A lone tryptophan lies in the C-terminal helix of the YlxR domain-containing protein from Helicobacter. Together with a strand rich in valine and isoleucine, it forms a hydrophobic patch bordered by polar loops, and against this surface an antibody Fv was designed. Nothing was tested in the laboratory, so all structures and changes in binding described here are computational predictions.

Target sequence: MRSSALFSKKAVRMCVCCRERFLQEKLLRFSVLDNVIITFQGSGRSFYLCHACLNSKHATKQVLKTKNTPKNKHYIEAWLEEIQA

Starting Fv: VH: QVQLVQSGAEVKKPGSSVKVSCKASGYTFDYNTMNWVRQAPGQGLEYLGIIIILVSFTNYNEKFKGRVTITADKSTSTAYMELSSLRSEDTAVYYCARNDSLFGPSLGRELVWGQGTMVTVSS VL: DVVMTQSPLSLPVTLGQPASISCRSSQSLLDSNGKNLLYWFQQRPGQSPRRLIYQGSNRDSGVPDRFSGSGSGTDFTLKISRVEAEDVGVYYCMQGLNFQLTFGQGTKLEIK

Folding the sequences together gives this model.
Amino acid sequence: MRSSALFSKKAVRMCVCCRERFLQEKLLRFSVLDNVIITFQGSGRSFYLCHACLNSKHATKQVLKTKNTPKNKHYIEAWLEEIQA
Amino acid sequence: QVQLVQSGAEVKKPGSSVKVSCKASGYTFDYNTMNWVRQAPGQGLEYLGIIIILVSFTNYNEKFKGRVTITADKSTSTAYMELSSLRSEDTAVYYCARNDSLFGPSLGRELVWGQGTMVTVSS
Amino acid sequence: DVVMTQSPLSLPVTLGQPASISCRSSQSLLDSNGKNLLYWFQQRPGQSPRRLIYQGSNRDSGVPDRFSGSGSGTDFTLKISRVEAEDVGVYYCMQGLNFQLTFGQGTKLEIK
């Protein structure tokens, strides 16, 4: 469900997996350092996942399609498995 | 289980280079990260750098000003750390340490250390 | 550079008594997902380091429950509820920001 940023002034971002919009505070936030995904640490471009999509069968594919993410399927699968734990 | 066996002790002259090996056994080499840490005699731990083998990512401690190079050979399941332009201050035990995380900041759920390699730099 | 400062640097403790080691970071170690990028290591005499605590408060597998980590942001504590003889060694905190990992100076725990 889309949130109304006009009323709250809170940031709204899109989950790269389901492509729905959420308040940023409800999303997991990551960035890419060269060819590695890291948690966001204050700088760089971000991408976001909602918690529900951690278990989605589509998550690997959608993260691979995201701009600047590492394009190694095995890497993305291992990363997703780790962040679910 | 996973074991890391490092190359033997070395004595080096200032200005030369050293290459320490770290052979992994017991599990899938490609799905690991290999960290390098050193410890000067009587001193604390100092981080050198990392390789994430599956994607060939390396990152180095800036303090070493490009003197450190970390590589891996998948065919022999061996990681290497090379330190060039050696100084007496580089005298230390050098450790490799592997974890089961490919996700940079997590350091995984397991961290296994090699036995250490003493490198002595003396004129 | 992120500077990690431990206190105390020397910690004599009577067997069976608690011990507490403080670690302070020059900048926040809390990431945007609520994880503290802070780790605790133990190095027993003559041995390789061993990780005890990851991400501020999580015990590694096989680490006794008398070890606990707490704190958030810039201030962290490692506690040992009842010190045993096998706990002798040096304890290090480490931060994990941006792969530019730095250790604290170490705290030498001794039985007095």

Residues are numbered sequentially along each chain. Antibody residues are marked heavy or light, and unmarked ones belong to the target. At the outset, CDR-H3 placed heavy Phe103 against Trp79, CDR-H2 spanned the regions around Val36 and Tyr75, and the light chain reached from Leu28 to Gln41. Each round mutated the best design so far, termed the template.

## Round 1: heavy 54 and 103

Heavy Leu54→Ile + heavy Phe103→Ala lowered predicted affinity. The isoleucine kept the leucine's contacts with Asn72, His74 and Tyr75. The alanine still met Trp79 and Glu82 but no longer reached Ile37 or Ile83, suggesting that removal of the ring left hydrophobic space unfilled.

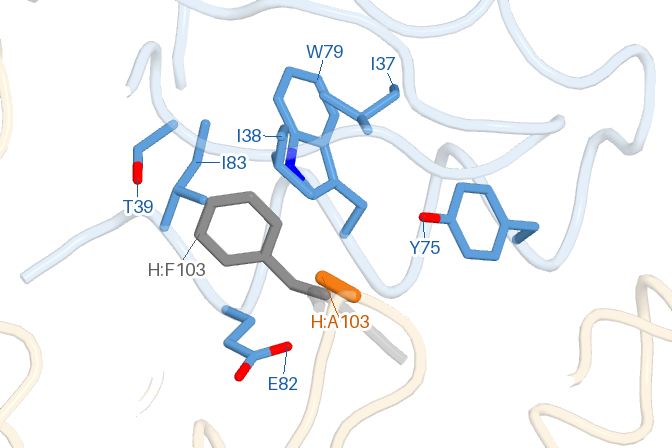
Heavy Phe103→Ala among Ile37, Trp79, Glu82 and Ile83, with the old side chain gray, the new one orange and target residues blue. Here and below, any dashes link polar atoms that lie close in one sampled model; the text counts only contacts that most of the models share.

## Round 2: heavy 31 and 54

Heavy Tyr31→Thr + heavy Leu54→Phe was predicted to be damaging. The phenylalanine retained the leucine's partners, whereas the short threonine in CDR-H1 gave up the tyrosine's contact with His74. Light Leu97 also parted from Gln41. Lost packing was a plausible cause, although the two mutations could not be separated.

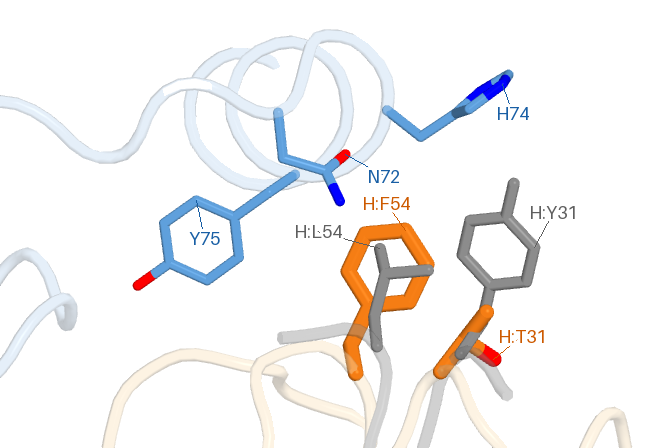
Heavy Tyr31→Thr + heavy Leu54→Phe beside Asn72, His74 and Tyr75.

## Round 3: heavy 57 and 101

With heavy Phe57→Arg + heavy Ser101→Thr, predicted affinity fell sharply, and the complex could not be modelled reliably. In the template, the CDR-H2 phenylalanine covered Leu33, Asp34 and Val36, while the CDR-H3 serine hydrogen-bonded to Glu82. A charged arginine may have suited the ring's largely apolar site poorly.

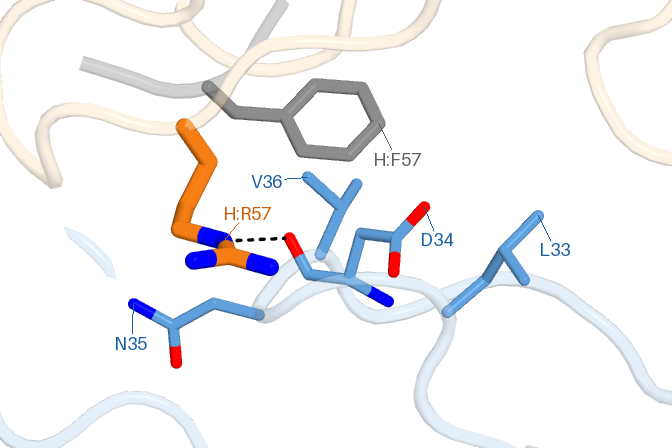
Heavy Phe57→Arg with Leu33, Asp34 and Val36.

## Round 4: heavy 54 and light 33

Heavy Leu54→Gln + light Asn33→Asp reduced predicted affinity, and the Fv docked differently. The CDR-L1 asparagine had rested against Leu28 and Arg29, bonding to the latter's backbone. The aspartate instead met Lys67, bonded to the Asn68 backbone and formed a salt bridge with Lys71. The glutamine left the Tyr75 region and only grazed Val36, Ile37 and Glu82. The new charge pair apparently did not make up for the original arrangement.

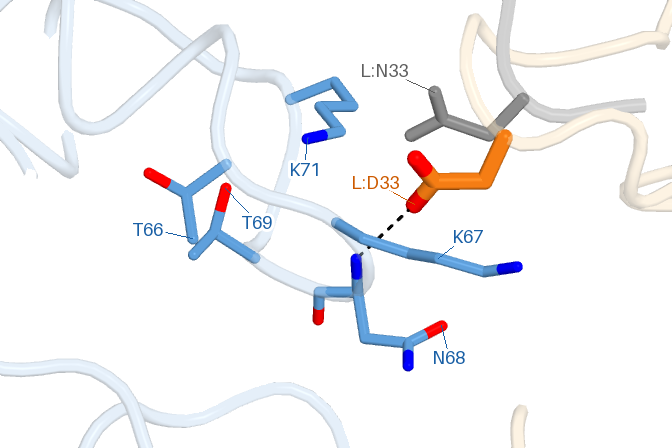
Light Asn33→Asp near Lys67, Asn68 and Lys71, with the old binder laid onto the new pose.

## Round 5: heavy 57 and light 31

The pair heavy Phe57→Leu + light Asp31→Leu was predicted to be severely damaging. It removed both the ring over Leu33 and Val36 and the CDR-L1 carboxylate that hydrogen-bonded to Thr39, a bond no leucine side chain can make. No dependable structure emerged to show which loss mattered more.

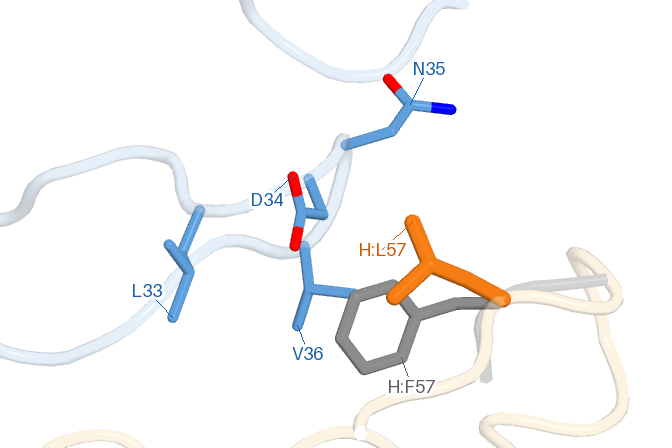
Heavy Phe57→Leu beside Leu33, Asp34 and Val36.

## Round 6: heavy 52 and 106

Heavy Ile52→Pro + heavy Ser106→Thr brought a steep fall in predicted affinity and left the binding mode uncertain. The isoleucine had leaned on Val36, whereas the serine had no persistent partner. Proline restricts the backbone and lacks an amide hydrogen, so it may have distorted CDR-H2.

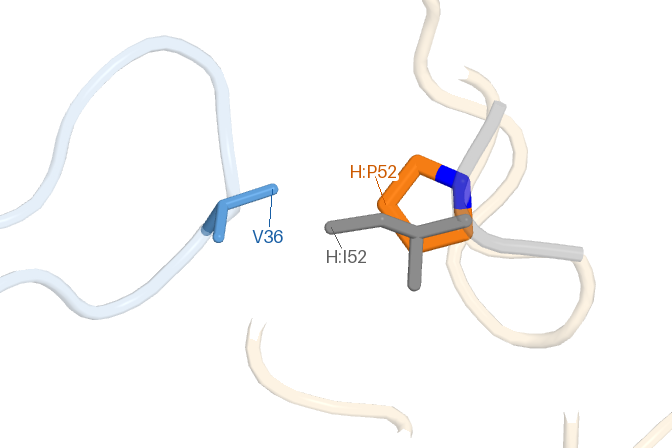
Heavy Ile52→Pro next to Val36.

## Round 7: heavy 31 and 105

Heavy Tyr31→Lys + heavy Pro105→Leu was predicted to be tolerated, without displacing the template. The lysine exchanged packing against His74 for a glancing contact with Glu81, and heavy position 105 had no stable contact before or after. A new hydrogen bond from the heavy Leu102 backbone to Glu82 may have offset the missing tyrosine.

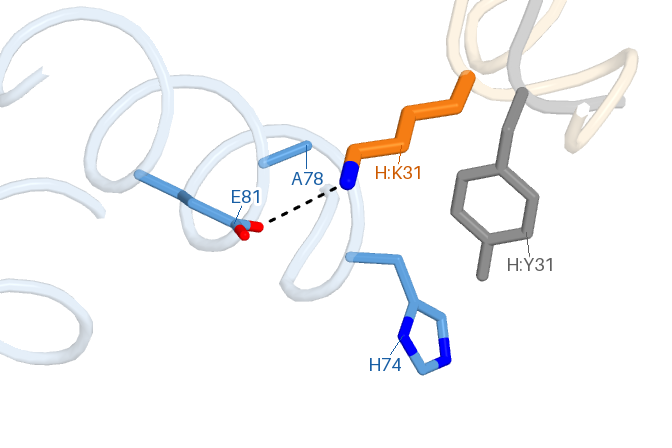
Heavy Tyr31→Lys with His74, Ala78 and Glu81.

## Round 8: heavy 59 and light 99

After heavy Asn59→Ile + light Phe99→Ile, predicted affinity fell. The heavy mutation cost only a marginal contact with Leu33. In CDR-L3, however, a ring lying across Leu33, Val36 and Ile38 gave way to a side chain that scarcely reached the target, and CDR-L1 lost contacts with Thr39 and Phe40. Hydrophobicity without the ring's reach seemed insufficient here.

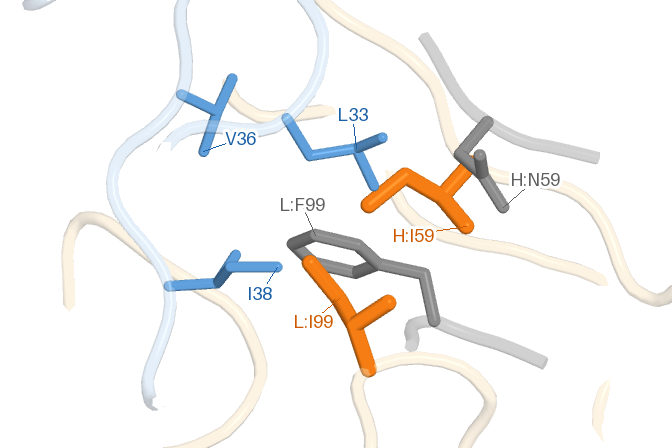
Heavy Asn59→Ile + light Phe99→Ile near Leu33, Val36 and Ile38.

## Round 9: heavy 54 and 110

Heavy Leu54→Ala + heavy Glu110→Lys left predicted affinity essentially unchanged and was not adopted. The alanine replaced the leucine's packing with a backbone hydrogen bond to Asn72, while heavy position 110 stayed off the interface. That bond may have compensated, even though contacts elsewhere with Leu33 and Arg29 and the hydrogen bond to Thr39 lapsed.

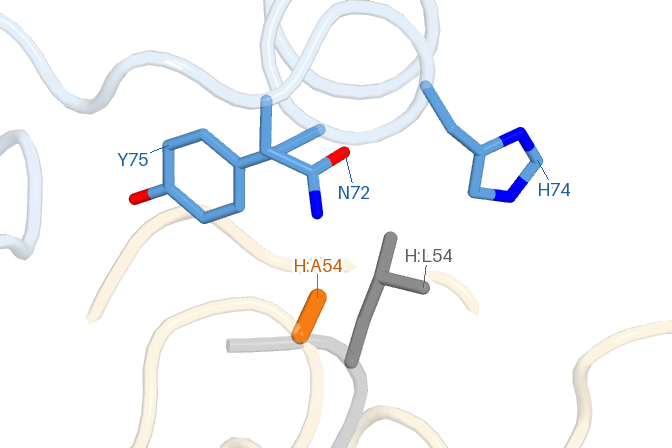
Heavy Leu54→Ala beside Asn72, His74 and Tyr75.

## Round 10: heavy 54 and 104

The combination heavy Leu54→Ile + heavy Gly104→Leu was predicted to be neutral, and the template stood. Isoleucine again preserved the contacts with Asn72, His74 and Tyr75, and the new CDR-H3 leucine found no lasting partner. This pointed to heavy Phe103→Ala as the likelier liability in round 1.

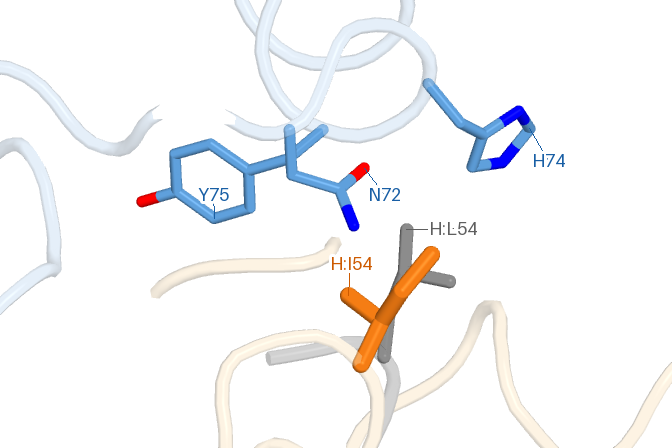
Heavy Leu54→Ile with Asn72, His74 and Tyr75.

## Round 11: heavy 57 and 101

With heavy Phe57→Leu + heavy Ser101→Thr, predicted affinity declined. Threonine maintained the hydrogen bond to Glu82, but leucine met Asn35 in place of Leu33, Asp34 and Val36, implicating the lost ring. Round 3 differed only in having arginine at heavy 57, which was therefore the poorer substitute.

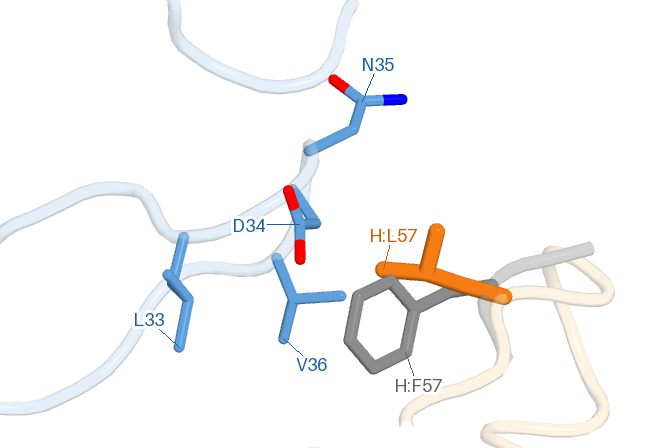
Heavy Phe57→Leu among Leu33, Asp34, Asn35 and Val36.

## Round 12: heavy 54 and light 31

Heavy Leu54→His + light Asp31→Asn was predicted to be highly damaging, and the Fv could not be placed with confidence. A more polar residue had replaced the leucine against Tyr75, and the partner of Thr39 had lost its charge. Both variants lacking light Asp31 thus fared very badly, although each carried a second mutation.

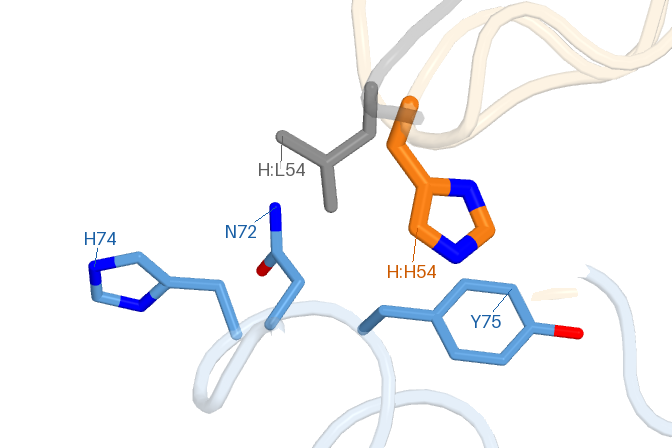
Heavy Leu54→His near Asn72, His74 and Tyr75, with the variant laid onto the template's pose.

## Round 13: heavy 54 and 110

Heavy Leu54→Pro + heavy Glu110→Lys lowered predicted affinity. Proline only brushed Asn72 and Tyr75, and the lysine again made no sustained contact. Comparison with round 9 singled out the proline, which surrendered the leucine's packing without gaining the alanine's backbone bond, perhaps because its ring constrained the loop.

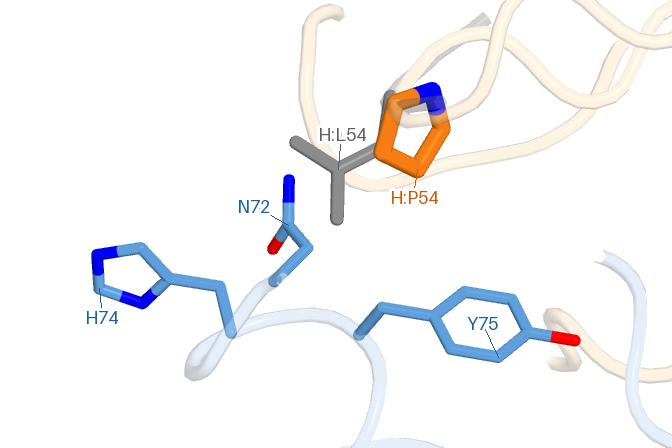
Heavy Leu54→Pro beside Asn72, His74 and Tyr75.

## Round 14: heavy 101 and 104

With heavy Ser101→Gly + heavy Gly104→Pro, predicted affinity rose, and the variant became the template. The serine's hydrogen bond to Glu82 disappeared, but the backbones of heavy Leu102 and heavy Phe103 bonded to that glutamate instead. The proline settled against Ile38 and heavy Tyr31 reached Ala78, while the light chain shed some contacts with Thr39, Phe40 and Gln41. Together, a flexible glycine and a rigid proline may have fitted CDR-H3 more closely to the site.

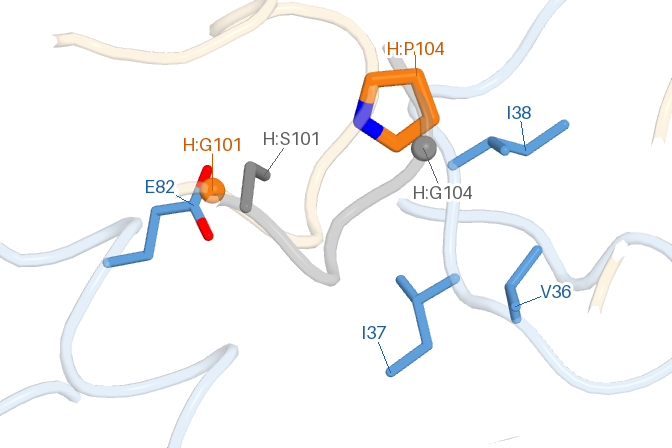
Heavy Ser101→Gly + heavy Gly104→Pro with Val36, Ile37, Ile38 and Glu82.

## Round 15: heavy 103 and light 98

On the new template, heavy Phe103→Ala + light Asn98→Thr was predicted to be damaging. The phenylalanine had been enclosed by Phe30, Ile37, Ile38, Thr39, Trp79, Glu82 and Ile83, whereas alanine kept only the backbone bond to Glu82. The threonine loosened a contact with Gln41, but the vacated pocket seemed the greater loss.

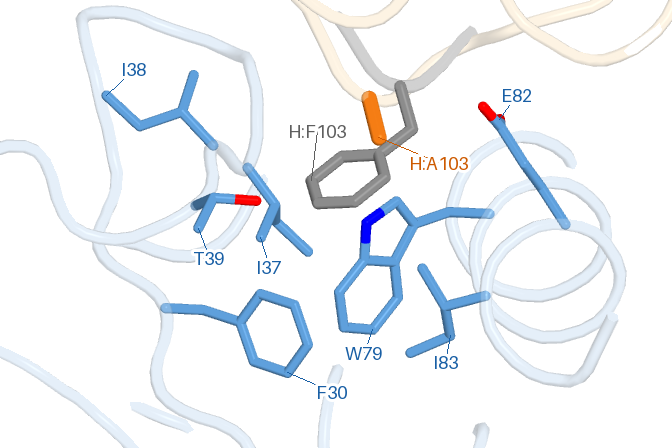
Heavy Phe103→Ala among Phe30, Ile37, Trp79, Glu82 and Ile83.

## Round 16: heavy 54 and light 56

Heavy Leu54→Ile + light Gly56→Ala reduced predicted affinity. The isoleucine held His74 and Tyr75 and added Asn72, and the CDR-L2 position remained away from the target, so local contacts did not explain the fall. Losses nearby may have contributed, as heavy Tyr31 left Ala78, heavy Val55 left Asn72 and heavy Phe57 left Leu33.

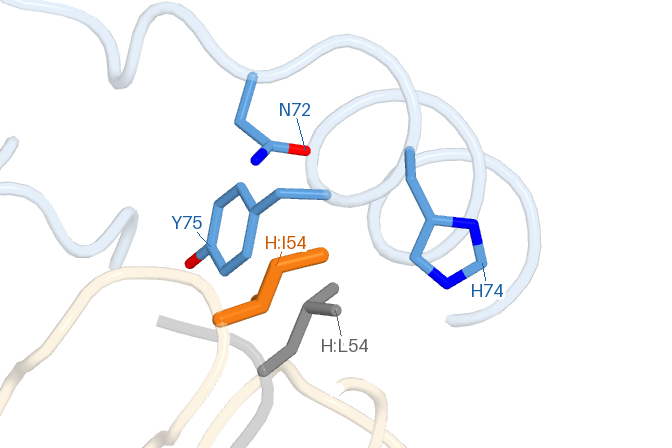
Heavy Leu54→Ile next to Asn72, His74 and Tyr75.

## Round 17: light 98 and 100

Light Asn98→Thr + light Gln100→His was predicted to be advantageous, and both mutations entered the template. The threonine merely skimmed Gln41, where asparagine had packed, and neither residue at light 100 engaged the target, so the benefit was probably indirect. The heavy Leu102 backbone bonded to Tyr75, heavy Pro104 formed a main-chain hydrogen bond with the Thr39 backbone, and light Ser32 regained Phe40. In exchange, heavy Phe103 and heavy Ser106 lost their bonds to Glu82, and heavy Pro105 left Thr39.

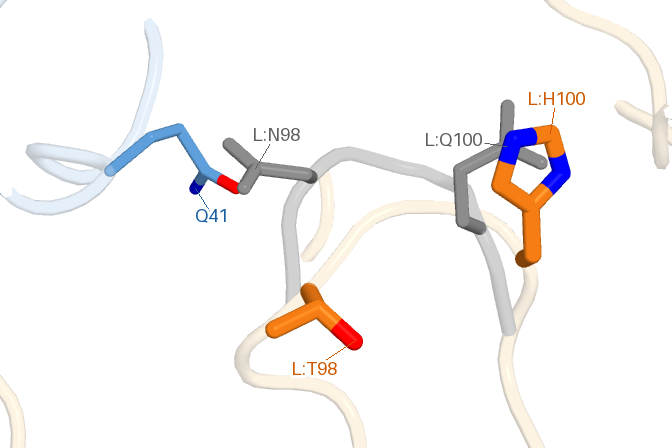
Light Asn98→Thr + light Gln100→His with Gln41.

## Round 18: heavy 54 and 103

When heavy Leu54→Ile + heavy Phe103→Ala was applied to this template, predicted affinity fell steeply. Isoleucine preserved the contacts with His74 and Tyr75, but alanine hardly reached the pocket that the ring had filled, and the bond between heavy Pro104 and Thr39 was lost. The ring may therefore also have steadied the neighbouring backbone.

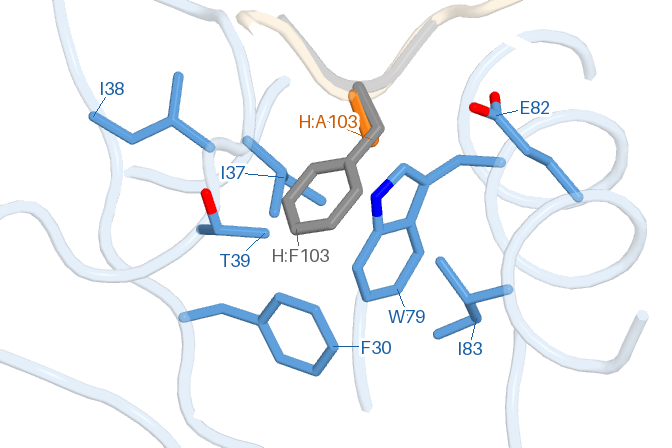
Heavy Phe103→Ala with Phe30, Ile37, Thr39, Trp79 and Ile83.

## The resulting interface

The best design was that of round 17, carrying heavy Ser101→Gly + heavy Gly104→Pro + light Asn98→Thr + light Gln100→His. Its predicted affinity was far above that of the starting Fv, and its interface was modelled with confidence.

Final Fv: VH: QVQLVQSGAEVKKPGSSVKVSCKASGYTFDYNTMNWVRQAPGQGLEYLGIIIILVSFTNYNEKFKGRVTITADKSTSTAYMELSSLRSEDTAVYYCARNDGLFPPSLGRELVWGQGTMVTVSS VL: DVVMTQSPLSLPVTLGQPASISCRSSQSLLDSNGKNLLYWFQQRPGQSPRRLIYQGSNRDSGVPDRFSGSGSGTDFTLKISRVEAEDVGVYYCMQGLTFHLTFGQGTKLEIK

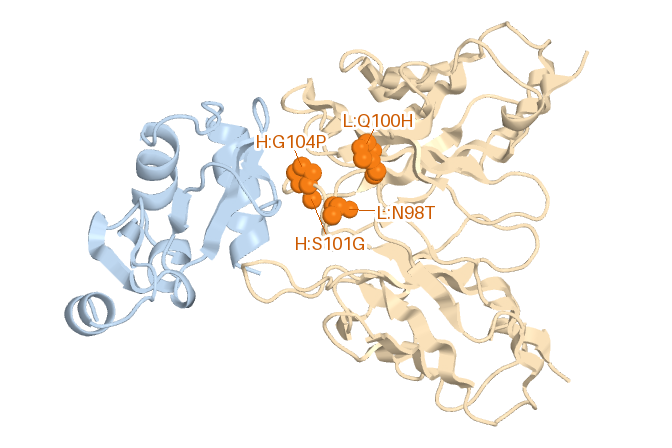
The whole final complex, with the target pale blue, the binder pale orange and side chains that differ from the start as orange spheres.

The predictions favored a large hydrophobic ring at heavy 103, seated among Phe30, Ile37, Trp79 and Ile83. Every variant with alanine there lost ground. Around this anchor they favored glycine at heavy 101 together with proline at heavy 104, in a loop whose backbone ultimately bonded to Tyr75, Glu82 and Thr39. Threonine at light 98 and histidine at light 100 likewise helped as a pair, with neither shown to suffice alone.

On the flanks, where the evidence also came from paired mutations, the preference was for phenylalanine at heavy 57 and light 99 over the apolar surface of Leu33, Val36 and Ile38, aspartate at light 31 beside Thr39, and asparagine at light 33 against the Arg29 backbone. Leucine remained the choice at heavy 54, although alanine and, in one setting, isoleucine were tolerated. The predictions argued against shrinking the three phenylalanines, placing arginine at heavy 57, altering the charge at light 31 or 33, and introducing proline at heavy 52 or 54.